Scientist: Our target is an Actinomycetes protein containing a pyridoxamine 5'-phosphate oxidase N-terminal domain: MDEFQARARFRDARVARLATADAQGRPHLVPVTFDLDGDTVAFAVDPKPKRTTDLRRLRNIAANDRVCLLVDHYDDDWTRLWWVRADGRARVAGDGADRERALGRLAERYPQYRDRPPRGPVVLIAVESWTGWSYEG

The starting binder is an antibody Fv: VH: QVQLVQSGAEVKKPGASVKVSCKAFGYTFTDFDMHWVRQAPGQGLEWVGWISPDSGKTRYAQKFQGRVTMTRDTSISTAYMELSRLRSDDTAVYYCARYLDDGDWKIIWGQGTMVTVSS VL: DIQMTQSPSSVSASVGDRVTIACRASESIDILLNWYQQRPGKAPQLLIYAADFLESGVPSRFSGSGSGTDFTLTINSLQPEDFATYYCQQYLYSPRTFGGGTKLEIK

Predicted structure:
């Protein structure tokens, strides 16, 4: 799978798995809905009063900005398997033009964000490398 | 090195307008939003709004909506904040501020511009 | 908007003292809280981000703690340069909001 194909499959996916790590390298993995604009991945943080999972990924990014995202496809016909990994650096965007733009793009992809705009920041990931694999190559 | 340099102190009468400038040095001006924050004497910090120097898009705190205008001139890397229909309670130091590369928690501040509104 | 309440509004202390300053948010802000120091006539300076991470160059006598709605800034063994006003700020919700400040004065 070449880099162009990897970007295209990643862009078309609806959910990615976000890996972050703390300063000691402890991993954390959660699903995110996202948008890909060029080589920038964006996802919104929409805090809920009783949820603590957002704390770890934001705390991890503050301590260690290296992140990776995985999108994959499973099928019982293994000739149709593939995955794409994006490796990059994350930053948290609060009040500002970057957040406004990312939320607008996310609202185009996910009706739920149009109906109930996220109240928190956006995480922006500048992708530095794309890695793709497929069974048939 | 990154630096923000603001225009000098201003004294204005009620009802007038003031325009404060903020010139950016040491970075690509269009890459970062410019925020404005004010501080009345002996009081806390109050967010006024932001401008994207790239697009010119602005967002203002509701309290200032209709009285504040933020602009920029990208050819001289300068942002402006204009506050109209000044009142005595607009007396404050006005700061421009920019975030560093690490997201929203690292800020560079201008030196501040004292605006005094008195009869 | 999220209200940020600081206490006390002022505190008198001596060089070498330990001081604790409190900040409360009207809703949970997770760990997205900054602490700033402002010396008279100067712009605010970032001390702590994400509730407990020290900004580069900040002395280790400063520490932050808390999550959710209740946060503290602690200064161990006060130095003469620490007499200033301290502000908390939440940055989870738009618009970002500051606390009213705590003035730390020499006794």

How does it sit?

Colleague: Every structure and outcome here comes from computation, with nothing measured. H: and L: mark the binder's heavy and light chains, target residues have no prefix, and numbering is sequential along each chain.

Both chains meet the loop around Asp95, which forms a salt bridge with L:Arg96. H:Trp50 lies against that loop and the following helix, where H:Lys57 and H:Arg59 pair with Glu100. The light chain also covers Pro47, Leu55, Leu58 and Pro121, with salt bridges to Arg59 and Arg119.

Scientist: If H:D33E and L:L92I are made, does binding suffer?

Colleague: Yes, predicted binding suffers. In the start, H:Asp33 hydrogen-bonds to the Ala97 backbone and L:Leu92 rests against Pro47 and Pro121. The candidate has no reliable pose, so I can only infer that a longer acid or an earlier-branching side chain fits poorly.

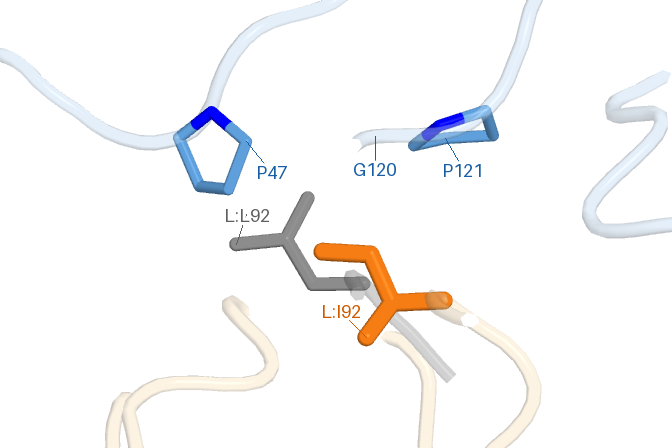
L:L92I beside Pro47, Gly120 and Pro121, with the old side chain gray, the new one orange and target residues blue. These views use one predicted model apiece and draw its polar contacts as dashes; the text goes by what most predictions agree on, which may be fewer bonds.

Scientist: Do H:D102P and L:F53Q make it bind better?

Colleague: Yes, predicted binding goes up, making this the running best. H:Asp102 has no consistent contact, whereas proline meets Asp65 and forms a backbone hydrogen bond with Val92. Neighbouring H:Asp101 gains Arg91, while L:Gln53 gives up phenylalanine's contacts with Arg59 and Ala63. Proline may steady CDR-H3 against the target's strand, though neither edit is tested alone.

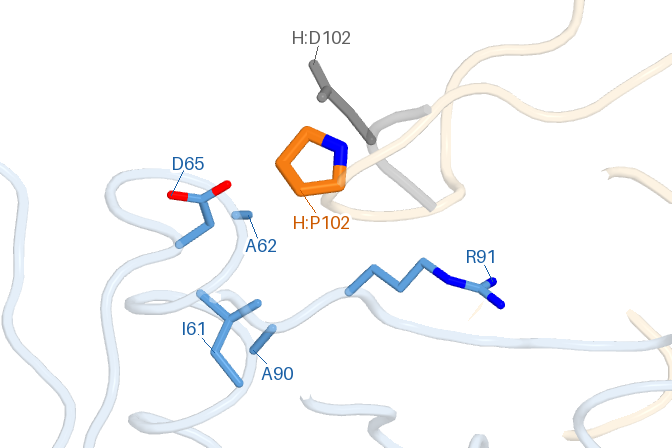
H:D102P near Ala62, Asp65 and Arg91.

Scientist: With H:D33E and H:G103V added, is the complex more or less stable?

Colleague: Much less stable, by prediction. H:Asp33 holds the Ala97 backbone, and H:Gly103 grazes Ala62 and Val92. The candidate cannot be placed confidently. Valine may crowd the loop, but both candidates carrying H:Glu33 lose, so that edit is also suspect.

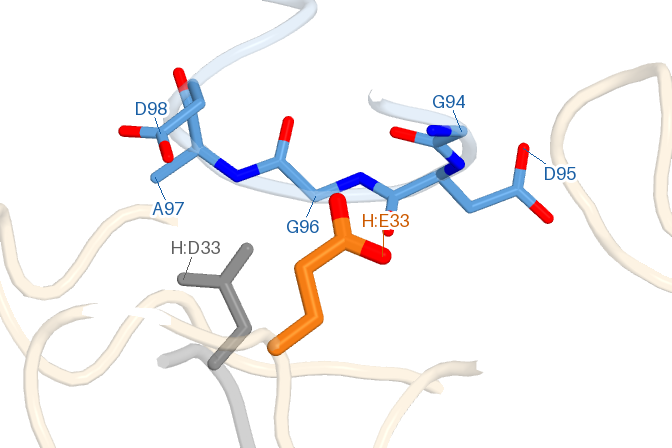
H:D33E near Gly96 and Ala97, with the variant laid onto the earlier pose.

Scientist: Would H:L100P with H:D101E hurt the binder's grip?

Colleague: No, the modelled grip improves greatly, and both edits join the running best. Neither leucine nor proline at H:100 keeps a target contact, while H:101 moves from Arg91 to Ala93. The pose shifts: H:Trp50 gains a hydrogen bond to Asp95 as H:His35 loses one, L:Ile31 reaches Leu58, and L:Leu32 reaches Val92. A reshaped CDR-H3 may seat both chains better.

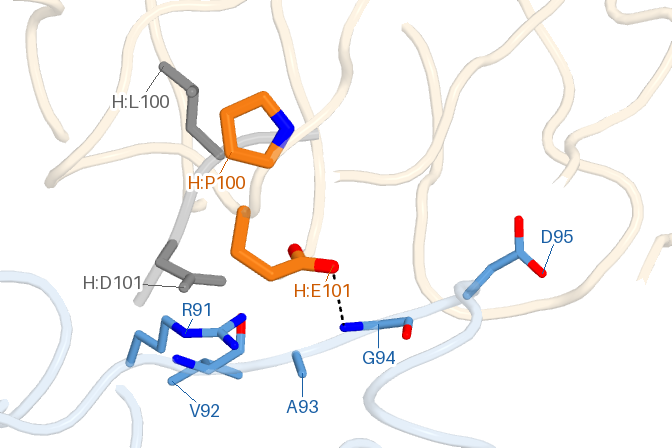
H:D101E and H:L100P beside Arg91 through Asp95, with the old binder laid onto the new pose.

Scientist: What do H:S52D and L:L92Y do to affinity?

Colleague: They sharply lower predicted affinity. H:Ser52 just brushes Ala97, while L:Leu92 bonds backbone to backbone with Asp95 and lies against Gly120 and Pro121. No dependable pose emerges. Added negative charge near an acidic helix could be responsible, as could tyrosine's bulk in this combination.

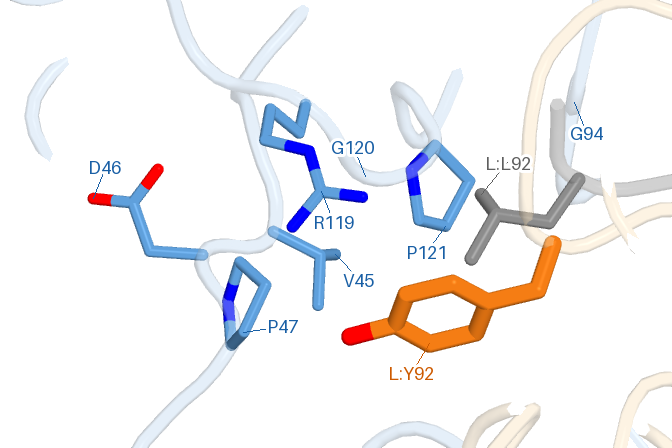
L:L92Y near Pro47, Arg119, Gly120 and Pro121.

Scientist: Is the target bound less tightly after H:E101G and L:Q53K?

Colleague: Yes, less tightly in the prediction. In the running best, L:Gln53 now touches Ala62 and Ala63, and lysine keeps both contacts. Glycine loses H:Glu101's contact with Ala93 and only skims Arg91. That loss, or a floppier loop, may outweigh H:Trp105's new contact with Arg91.

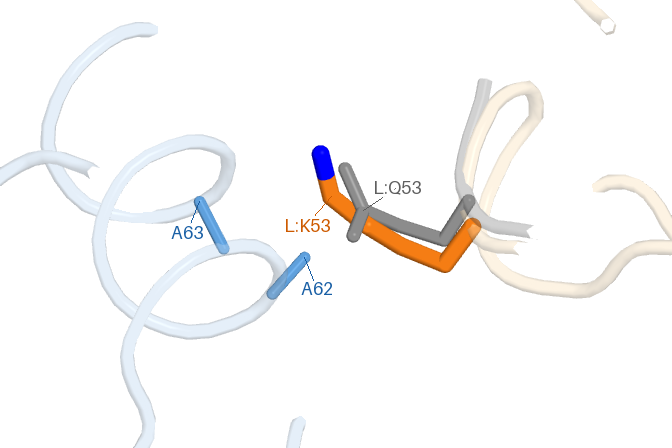
L:Q53K beside Ala62 and Ala63.

Scientist: If H:S52M and L:L32G go in, does binding suffer?

Colleague: Yes, computed binding suffers badly. L:Leu32 sits against Val92 and Pro121, and glycine has no side chain to cover them. Methionine also adds bulk where H:Ser52 grazes Ala97. Without a trustworthy pose, either explanation is tentative.

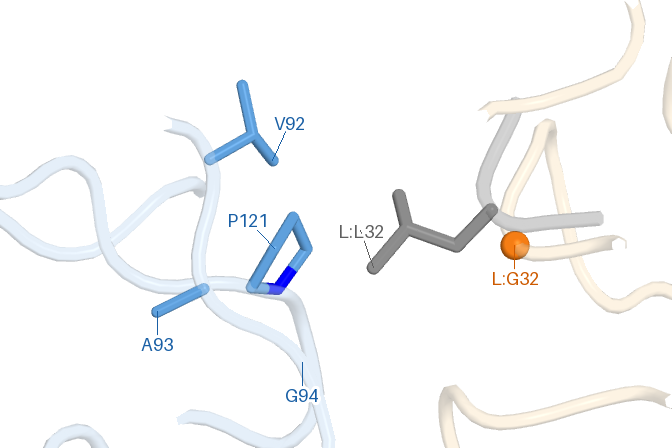
L:L32G near Val92 and Pro121, with the variant laid onto the earlier pose.

Scientist: Do H:D33Y and L:Y93Q improve binding?

Colleague: No, predicted binding is far worse. Tyrosine keeps H:Asp33's bond to the Ala97 backbone and adds packing there and at Gly96. L:Gln93 trades aromatic packing against Arg119 for a hydrogen bond to its backbone, and H:Trp50 loses Glu100. The lost packing may matter, but the contacts hardly explain so large a drop.

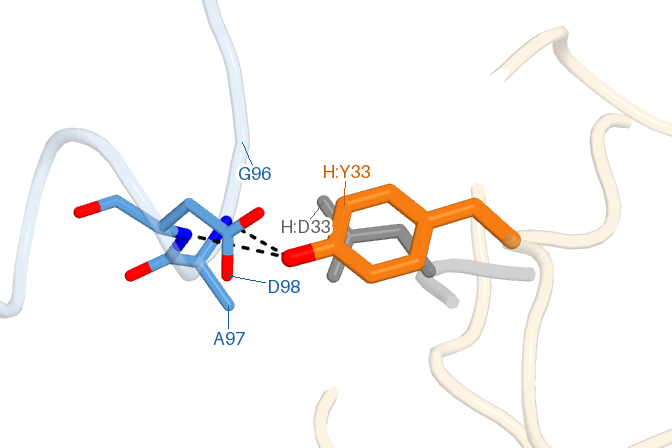
H:D33Y beside Gly96, Ala97 and Asp98.

Scientist: With H:E101D and L:Q53F, is the complex more or less stable?

Colleague: Less stable, as modelled. H:Asp101 keeps Ala93 and adds Val92, a salt bridge with Arg91 and a bond to the Gly94 backbone. Phenylalanine adds packing against Arg59, which loses its hydrogen bond with L:Ser67. That loss may count, but these mostly richer contacts leave the result unexplained.

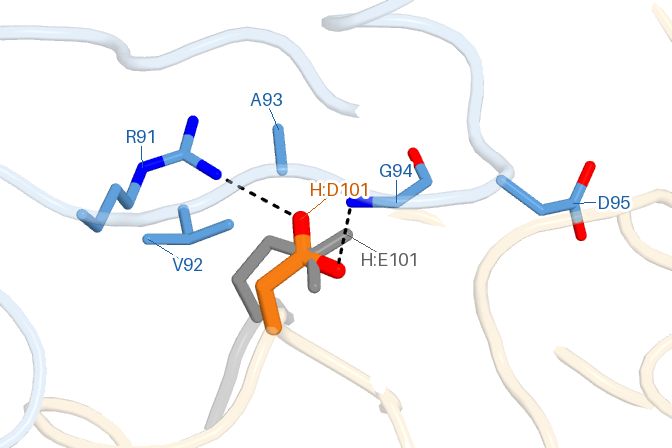
H:E101D beside Arg91, Ala93 and Gly94.

Scientist: Would L:I31N with L:L92H hurt the grip?

Colleague: Yes, the expected grip is much weaker. L:Ile31 covers Leu58 and Arg59, and L:Leu92 covers Gly120 and Pro121. The candidate's placement is uncertain, but two polar replacements plausibly suit this largely nonpolar surface poorly.

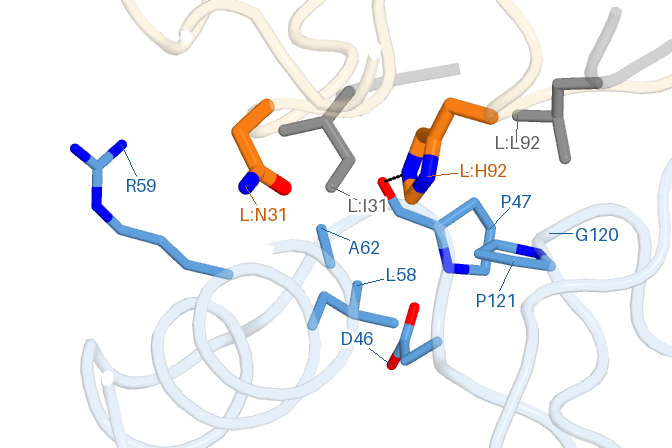
L:L92H and L:I31N near Pro47, Leu58, Arg59 and Pro121.

Scientist: What do H:R59N and H:E101N do to affinity?

Colleague: Predicted affinity falls steeply. H:Asn59 loses arginine's salt bridge with Glu100 and scarcely reaches Asp95. H:Asn101 leaves Ala93 for a glancing contact with Arg91. Both replacements are shorter and neutral, and either could be costly.

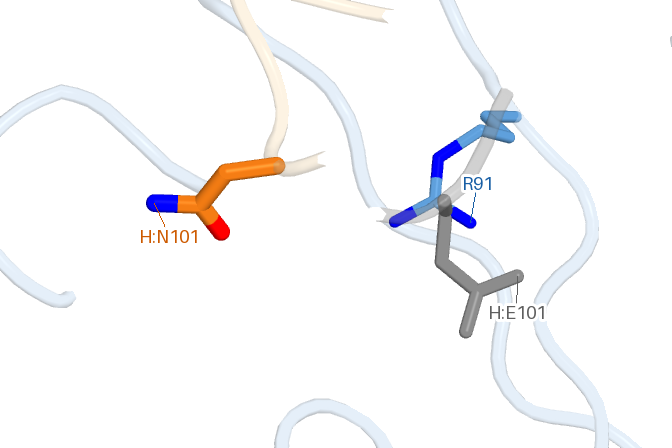
H:E101N near Arg91, with the old binder laid onto the new pose.

Scientist: Is the target held less tightly after H:R59N and H:E101D?

Colleague: Yes, far less tightly, by prediction. H:101 stays acidic, moving from Ala93 to Arg91, but Glu100 loses its salt bridges with both H:Arg59 and H:Lys57. Two large losses sharing H:R59N suggest that Glu100 needs a long, positive partner.

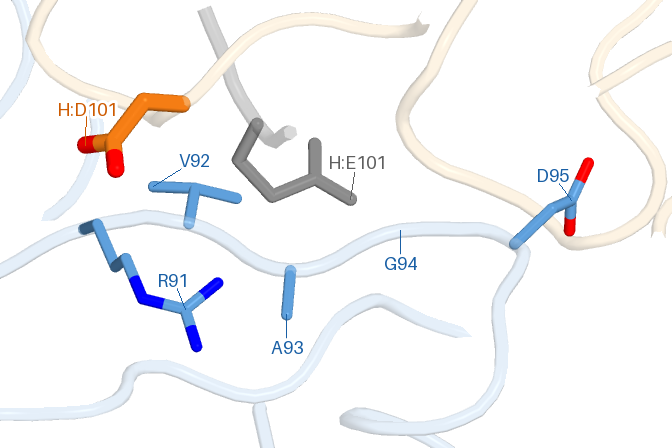
H:E101D alongside Arg91 through Asp95.

Scientist: If H:E101D and L:D30L are made, does binding suffer?

Colleague: No, predicted binding improves, and this becomes the running best. L:Asp30 touches only Leu58, whereas leucine also reaches Pro47, Pro49, Leu55 and Pro121, a patch suited to a hydrophobic side chain. H:Asp101 keeps Ala93 and adds Val92, the Arg91 salt bridge and the Gly94 backbone bond, despite lying near the like-charged Asp98. Since H:E101D also appears in two losing candidates, leucine is the likelier contributor, though nothing isolates it.

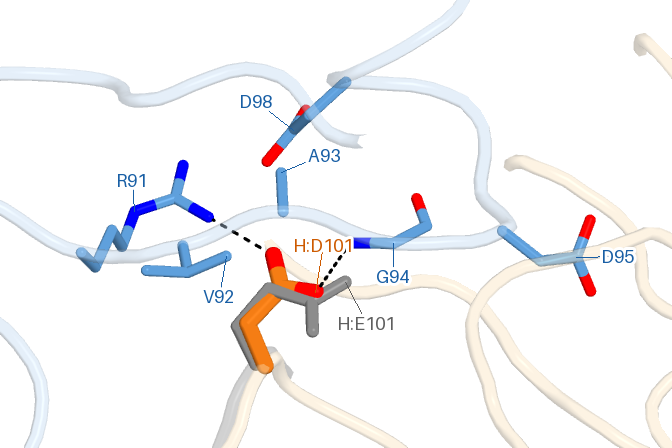
H:E101D near Arg91, Gly94 and Asp98.

Scientist: Do L:D52Y and L:L92Y make it bind better?

Colleague: No, computed binding stays about the same, so the running best stands. L:Tyr52 replaces the salt bridge to Arg59 with a hydrogen bond and packing. L:Tyr92 keeps Gly120 and Pro121 and gains Arg119, but loses the backbone bond with Asp95. These trades may cancel. Tyrosine is tolerable at L:92 here, which casts suspicion on its earlier partner H:S52D, although the backgrounds differ.

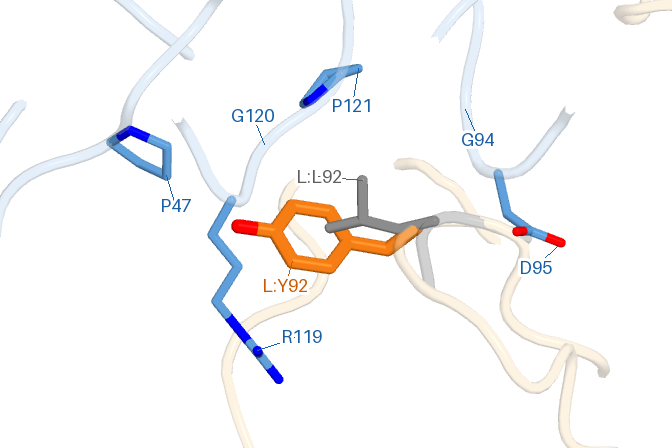
L:L92Y near Asp95, Arg119, Gly120 and Pro121.

Scientist: Which design is best overall?

Colleague: The one carrying H:L100P, H:D102P, L:D30L and L:F53Q, with H:101 back at aspartate: VH: QVQLVQSGAEVKKPGASVKVSCKAFGYTFTDFDMHWVRQAPGQGLEWVGWISPDSGKTRYAQKFQGRVTMTRDTSISTAYMELSRLRSDDTAVYYCARYPDPGDWKIIWGQGTMVTVSS VL: DIQMTQSPSSVSASVGDRVTIACRASESILILLNWYQQRPGKAPQLLIYAADQLESGVPSRFSGSGSGTDFTLTINSLQPEDFATYYCQQYLYSPRTFGGGTKLEIK

It is predicted to bind far better than the start, with a confidently modelled interface.

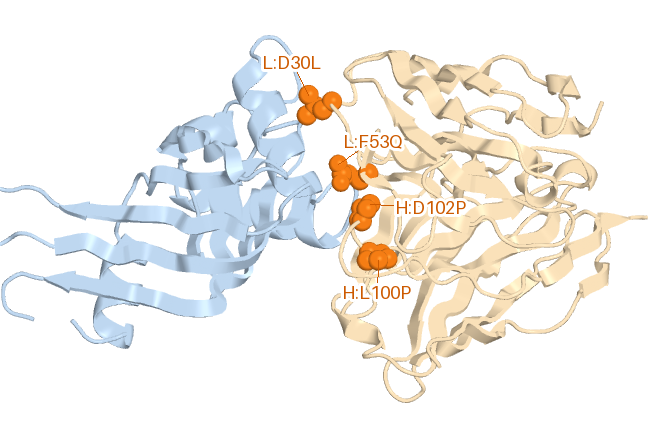
The final complex, with the target pale blue, the binder pale orange and side chains differing from the start as orange spheres.

Scientist: What does this target want from a binder?

Colleague: The predictions favor holding Asp95 through L:Arg96, H:Trp50 and the backbones of L:Tyr91 and L:Leu92. Alongside, they favor hydrophobic side chains at L:30, L:31, L:32 and L:92, covering the surface around Pro47, Leu58, Val92 and Pro121.

Complementary charges surround these contacts: H:Lys57 and H:Arg59 for Glu100, H:Asp101 for Arg91, L:Glu27 for Arg119 and L:Asp52 for Arg59, though tyrosine may serve at that last position. The favored CDR-H3 has prolines at H:100 and H:102, probably for shape.

Most edits are judged only in pairs, but the predictions argue against enlarging H:Asp33 or H:Ser52, removing H:Arg59, or replacing the light chain's hydrophobic contacts at L:31 and L:32 with glycine or small polar residues.